Design review of a minibinder against bacterial adenine phosphoribosyltransferase

The binder covers a mixed surface on bacterial adenine phosphoribosyltransferase: a hydrophobic patch of phenylalanine, isoleucine and proline, a loop carrying a tyrosine, and a polar stretch around an arginine.

Target sequence: MTNAEFNLDLNIAKIPDFPKPGIVFYDISPILEAPDLLKQTIDTLCAKAKAFEPDLIGGIDARGFLFATPIAYNLNCGSVMIRKSNKLPGEVVTEHYDLEYGSAELSIQKDRNLSGKRVLLIDDLIATGGSLSAAESLVNKAGGSVCGALCLIELTGLKGREKLDCPVDALQSYLY

Starting binder, 63 residues: SAEEEVKKLAKEFNGKYSEIPKFAKKMRKLIDKYEKLGDKKTAEKITIATIQIVYMKMGYSIG

Predicted structure:
């Protein structure tokens, strides 16, 4: 069975009709709990990540961290944390991004040596694209470049990939 | 305003799995309210906001 065909969909927990028919809440917890599923998921992510030729893996708070570290380990590169505000020591760069009602923030440590580094962004899910777009901006301001974004799940109906200037890939896509 | 109503409901949602159906039901009623008023744009915004609120409360980074 190829990594693309190990049927990730059957192993994503779903709460249907949320808040209305056709919209589903997706939960990746079963993938984390089963050793064979976790291994296959990480192996697939690593294979896809290699194609971007990254120097660093940028994990996005909080579930992106779960995948950034094993990818960095397997590719023999480092990782960098992109976190919600006030969770990183030292001087930071911060980006705001809009939600439908409200805003959120992400930060990266300013004194990291990202100059000349190709950073692959990792998160578990892309929806409206705000957090990943903010992360893209943060990496650029810190002197690095974003070579791509890779997620487990994409909600294609929310068109989040259109907010990014880099290539985007996902293991599983859903309309909502 | 729709923003005030959404923020009030979001504040009441504690982010536990067991509370997801109750929160979804409240947001569904709010969506239906604006659909009945003919305000499809606000109803869609509330729908997207529901998705964002649940994932954020469950610890996802909404992108």
């Amino acid at each position: 069975m190829t990594n693309a065909e190990f049927n990730l969909d059957l192993n994503i927990a779903k709460i249907p009709d949320f808040p209305k028919p056709g919209i589903v809440f997706y939960d990746i917890s079963p993938i984390l709990e089963a050793p064979d599923l976790l291994k296959q998921t990480i192996d697939t992510l690593c294979a896809k990540a290699k194609a971007f030729e990254p120097d660093l893996i940028g994990g996005i708070d909080a579930r992106g961290f779960l995948f950034a570290t094993p990818i960095a380990y397997n590719l023999n590169c480092g990782s960098v944390m992109i976190r919600k505000s006030n969770k990183l020591p030292g001087e930071v760069v911060t980006e705001h991004y809009d939600l439908e009602y409200g805003s959120a923030e992400l930060s990266i440590q300013k004194d990291r040596n990202l100059s000349g580094k190709r950073v692959l962004l990792i998160d578990d899910l892309i929806a409206t694209g705000g957090s990943l777009s903010a992360a893209e901006s943060l990496v650029n301001k810190a002197g690095g470049s974003v070579c791509g974004a890779l997620c487990l799940i994409e909600l294609t109906g929310l068109k989040g990939r259109e907010k990014l200037d880099c290539p985007v890939d996902a293991l599983q896509s859903y309309l909502y | 305003s729709a923003e005030e109503e959404v923020k009030k409901l979001a504040k009441e949602f504690n982010g536990k799995y067991s509370e997801i159906p109750k929160f979804a039901k409240k947001m569904r009623k709010l969506i239906d309210k604006y659909e009945k008023l003919g305000d499809k744009k606000t109803a869609e915004k509330i729908t997207i906001a529901t998705i964002q609120i649940v994932y954020m409360k469950m610890g996802y980074s909404i992108g």

At the start, binder helices 2 and 3 lie against target F18, P19 and F25, helices 1 and 3 meet target Y101, and the tail runs past target R63. All structures and binding changes here come from a computer model's assessment of each variant, not from measurement. Swaps always name binder residues.

The first candidate, I46T, is computed to be neutral. In helix 3, threonine trades isoleucine's packing against target Y101 for a hydrogen bond to it, apparently an even exchange. The starting binder stays in place.

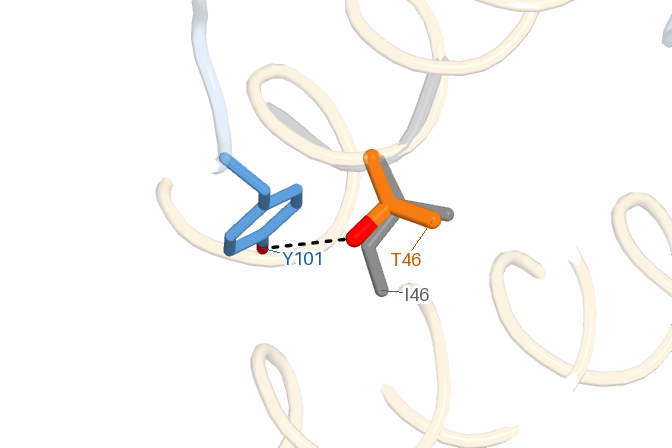
I46T beside target Y101, with the old side chain gray, the new one orange and target residues blue. These views use one predicted model apiece and draw its polar contacts as dashes; the text goes by what most predictions agree on, which may be fewer bonds.

R28K leaves predicted affinity about the same and is not kept. This helix 2 position rests against target K20 with either long, positively charged side chain.

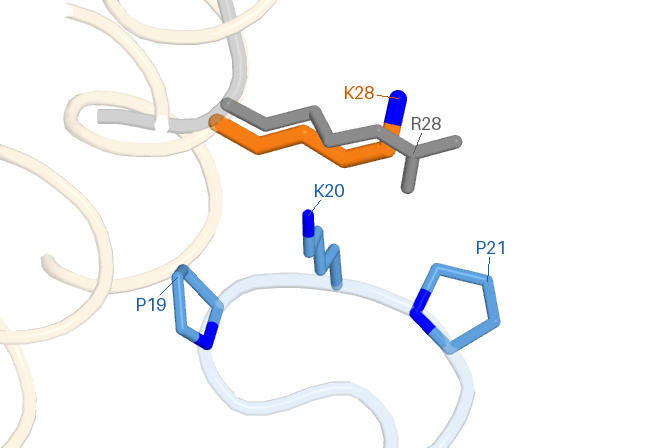
R28K with target P19, K20 and P21.

For V54H+S61N, the predicted effect is negligible. Histidine in helix 3 preserves valine's contacts with target F18 and F25, while asparagine in the tail loses serine's hydrogen bond to the target D61 backbone. Neither swap is retained.

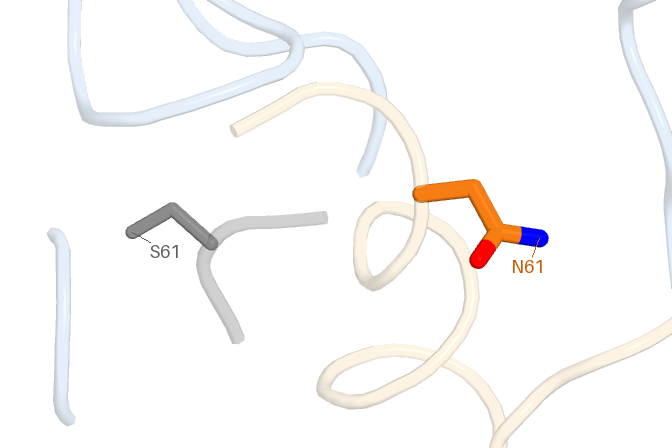
S61N, with the old binder laid onto the new pose and no target residue close enough to draw.

M56Y+M58L is computed to be neutral and is set aside. At the end of helix 3, tyrosine leans on target K84 where methionine met target L99. Leucine in the tail preserves both the hydrophobic contact with target F25 and the backbone hydrogen bond to target R63.

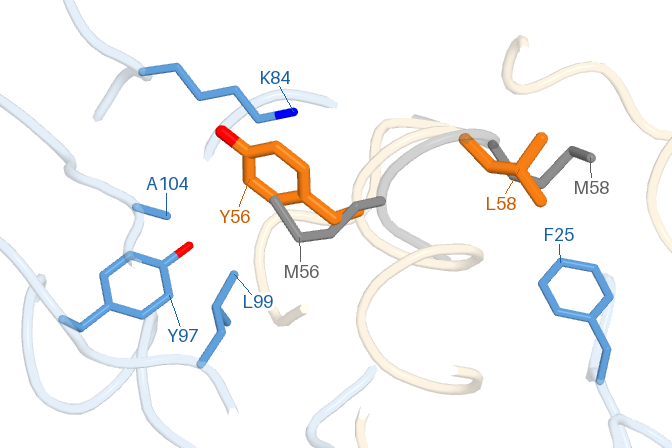
M56Y+M58L with target F25, K84, Y97 and L99.

With K45F+Y55F, predicted affinity is far lower. Both positions are in helix 3: binder K45 lies against target Y101, while binder Y55 touches target F25 and L125 and hydrogen bonds to the target Y26 backbone. Phenylalanine lacks tyrosine's hydroxyl, which may matter, but this candidate cannot be placed reliably on the target and neither swap is tested alone.

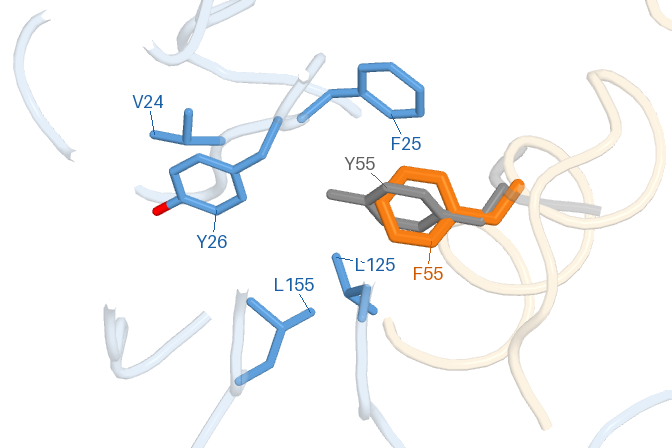
Y55F among target F25, Y26 and L125.

Y17R+P21K is computed to be favorable and becomes the best design so far. In helix 2, arginine still touches target I15, gives up target F25, and replaces tyrosine's hydrogen bond to target D27 with a salt bridge. Lysine reaches target I15, whereas the binder's proline had no steady contact, and removing proline may also stabilize the helix. Either swap could be responsible.

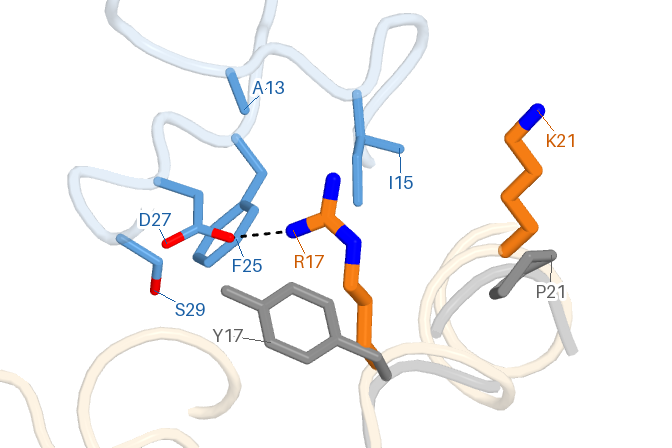
Y17R+P21K with target I15, F25 and D27.

The predicted effect of adding M27H+Y60L is negative. Position 27 in helix 2 only grazes target P19 either way. In the tail, binder Y60 packs against target R63 and hydrogen bonds to the target backbone, while leucine finds no lasting partner. Losing the ring and hydroxyl is the likelier cause, though the pairing leaves that unproven.

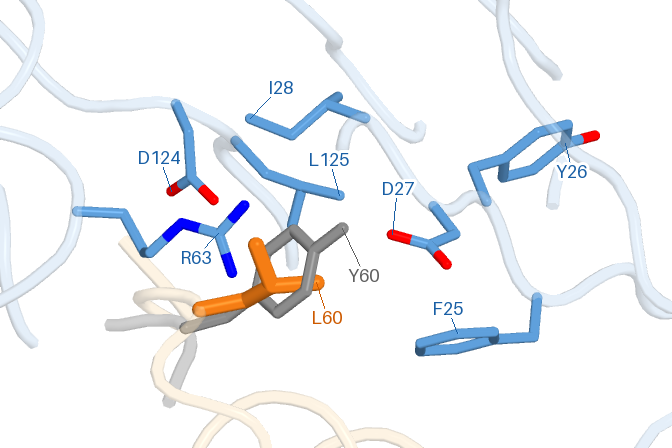
Y60L with target Y26, D27, I28 and R63.

E3W+I46Y lowers predicted affinity. Tryptophan in helix 1 covers target E100 as well as Y101, but the new tyrosine loses isoleucine's faint contact with target Y101. That ring leaves binder V6 and K45 for binder Q52 and I53, suggesting that the added bulk disturbs its seating.

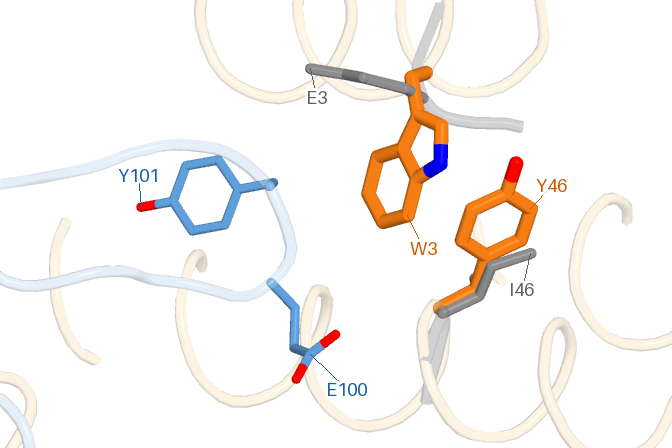
E3W+I46Y near target E100 and Y101.

G63N has no appreciable predicted effect and is dropped. The terminal glycine only brushes target A127 to S131, and asparagine makes no steady contact, so little seems to be at stake.

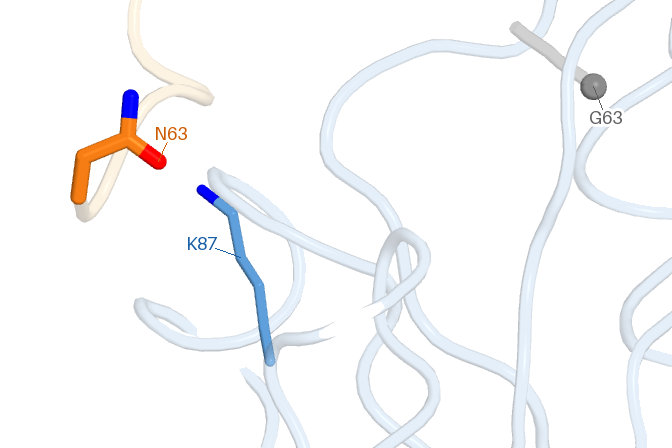
G63N near target K87, with the old binder laid onto the new pose.

K45P+G63L is computed to be unfavorable. Proline still meets target Y101 and leucine picks up target A62, but binder T47 loses target P19 and binder M58 loses its backbone hydrogen bond to target R63. Proline may distort helix 3, although the leucine could also contribute.

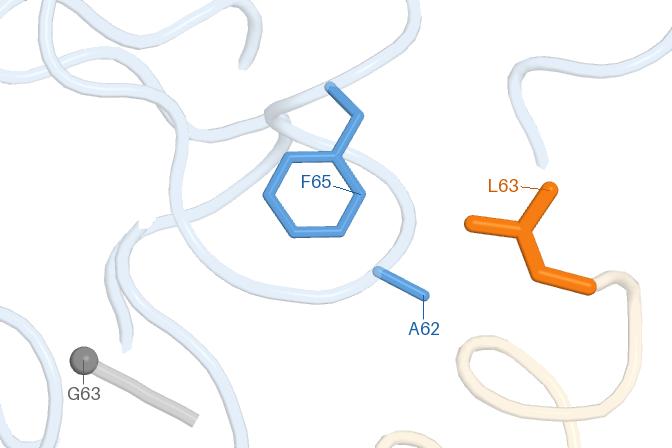
G63L near target A62 and F65, with the old binder laid onto the new pose.

Predicted affinity holds level with I31L+T50M, which is not kept. Leucine in helix 2 shifts its contact from target P19 to K20, and the longer methionine in helix 3 spans both, where threonine met only the proline. Elsewhere, binder R17 loses its salt bridge, so gains and losses may cancel.

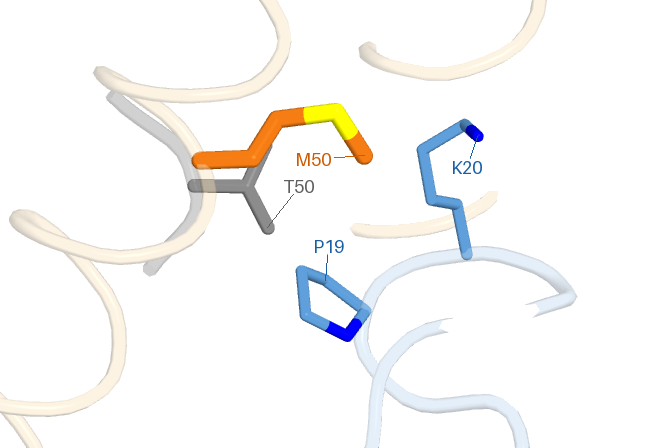
T50M beside target P19 and K20.

R17D is computed to be neutral. Reversing the charge removes both the salt bridge to target D27 and the contact with target I15, so these appear dispensable. The salt bridge is therefore a doubtful explanation for the earlier gain from Y17R+P21K. The best design so far retains arginine.

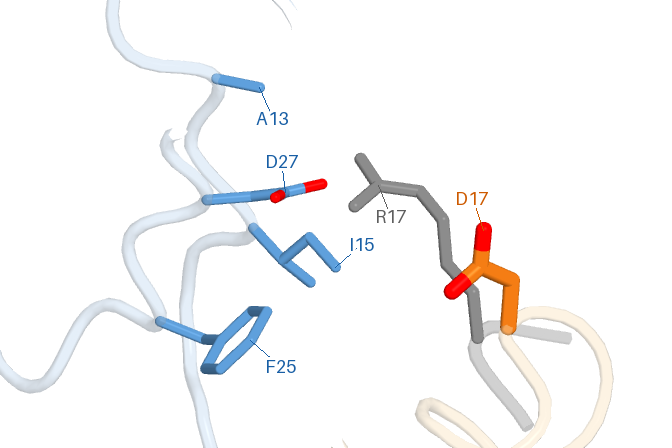
R17D with target I15, F25 and D27.

V54A raises predicted affinity and is carried forward. Alanine touches target F18 and F25 as valine did, while binder F23 and T50 now also reach target F18, and binder Y60 reaches target I28. The smaller side chain may let its neighbors settle closer. Size is probably not the whole story, since the larger histidine was tolerated alongside S61N.

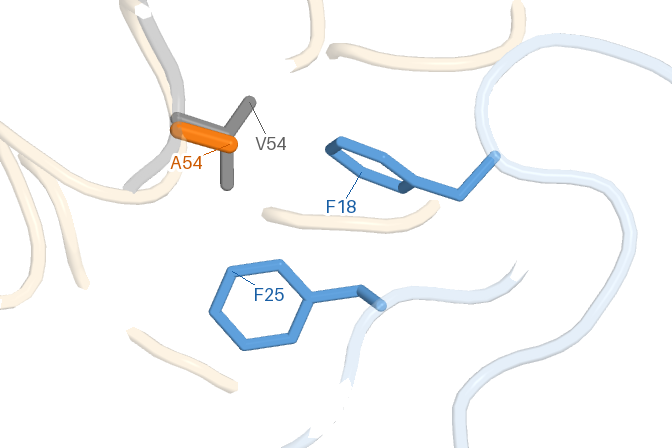
V54A against target F18 and F25.

The predicted effect of E44D is neutral, and glutamate stays. Neither acidic side chain makes a steady target contact from this position in helix 3.

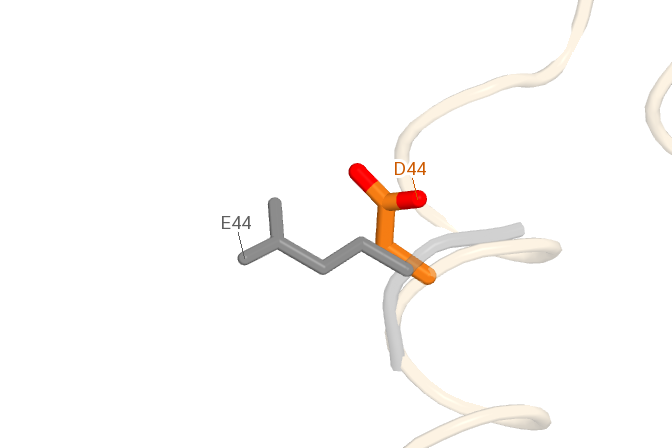
E44D, with no target residue close enough to draw.

E3R leaves predicted affinity essentially unchanged and is not adopted. Glutamate and arginine both lie against target Y101, which suggests that the contact depends little on charge.

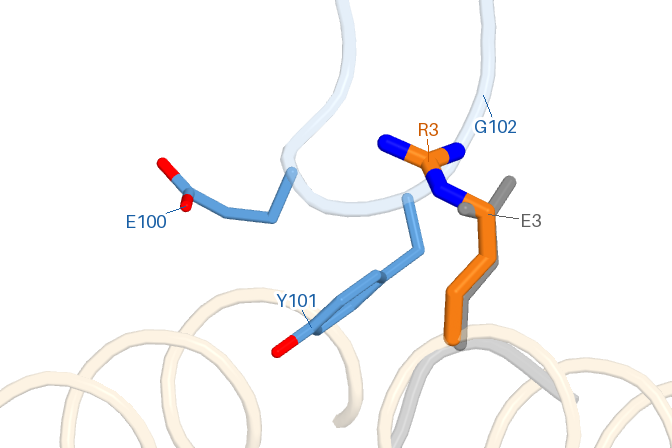
E3R with target E100, Y101 and G102.

For G59D, the predicted effect is positive, and the swap joins the best design so far. In the tail, glycine skims target A62 and R63, and aspartate skims only the alanine, so direct contacts do not explain the gain. Elsewhere, binder Y55 gains a backbone hydrogen bond to target R63, while binder Y60 loses its bond to the target Y26 backbone. Aspartate may restrain the tail or complement the nearby arginine's charge, though no salt bridge appears.

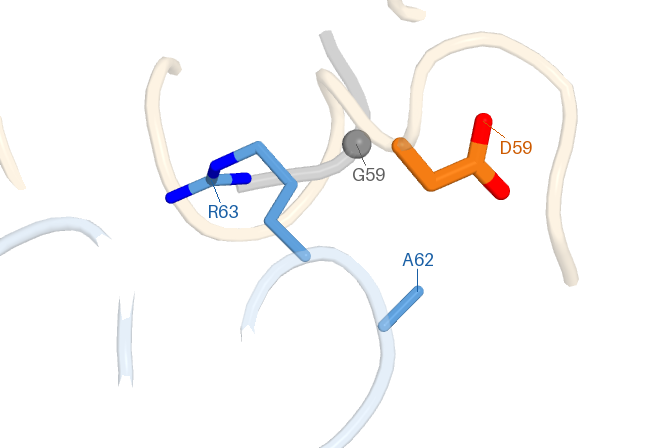
G59D near target A62 and R63.

A2T+D59G is computed to be unfavorable. Threonine in helix 1 makes fuller contact with target Y101 than alanine did, and glycine again skims target A62 and R63. The backbone hydrogen bonds from binder Y55 and M56 to target R63 and K84 disappear. This agrees with the benefit of aspartate alone, although A2T may play a part.

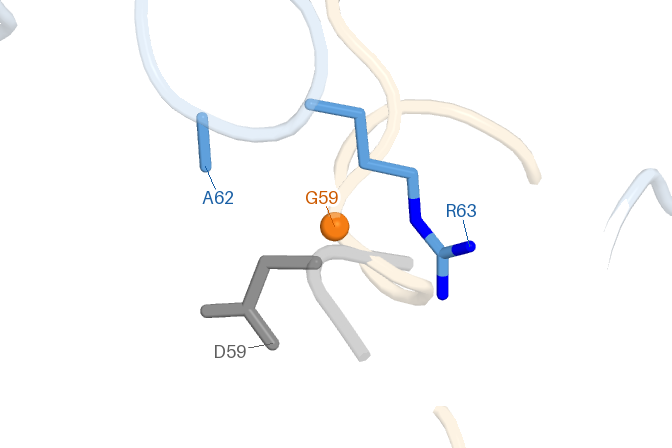
D59G near target A62 and R63.

With A54V+M56S, predicted affinity is lower. Valine meets the same target F18 and F25 as alanine. Serine keeps the backbone hydrogen bond to target K84 but loses methionine's hydrophobic contact with target L99. Undoing V54A plausibly costs something, and the shorter serine may add to it.

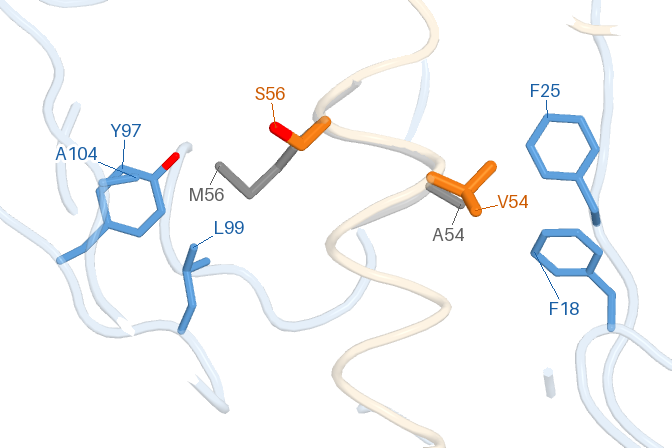
A54V+M56S with target F18, F25, Y97 and L99.

The best design overall carries Y17R+P21K+V54A+G59D. Its predicted affinity is far higher than that of the starting binder, with moderate confidence in the modelled interface.

Final binder: SAEEEVKKLAKEFNGKRSEIKKFAKKMRKLIDKYEKLGDKKTAEKITIATIQIAYMKMDYSIG

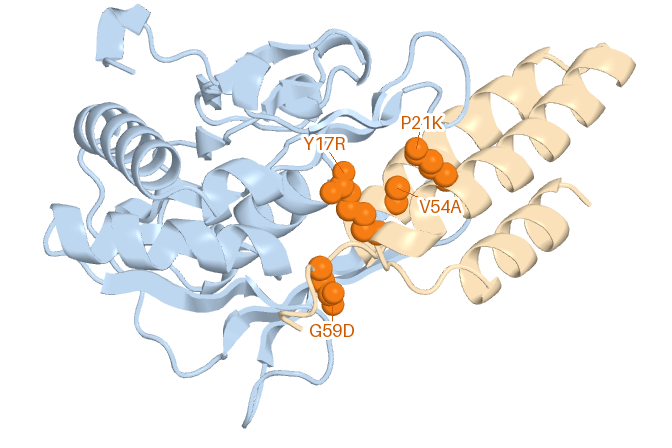
The final complex, with the target pale blue, the binder pale orange and side chains that differ from the start as orange spheres.

The predictions favor close, largely hydrophobic packing over target F18, P19 and F25, supplied by binder I20, A24, I31, T50, A54 and M58. Alanine over valine at binder position 54 and aspartate over glycine at 59 are each supported by a single swap. Binder R17 and K21 are favored as a pair, although the positive charge at 17 seems optional.

Tyrosines at binder positions 55 and 60 combine ring packing with hydrogen bonds to the target backbone and look worth keeping, though each was replaced only alongside another swap. Binder Q52, never varied, hydrogen bonds to target E100 and T128, and position 56 appears to suit a large side chain. Around target Y101, the predictions tolerate a charge reversal at binder position 3 or threonine at 46, but disfavor bulky aromatics at both together. They also argue for caution with proline or phenylalanine at binder position 45, each part of a pair computed to be unfavorable.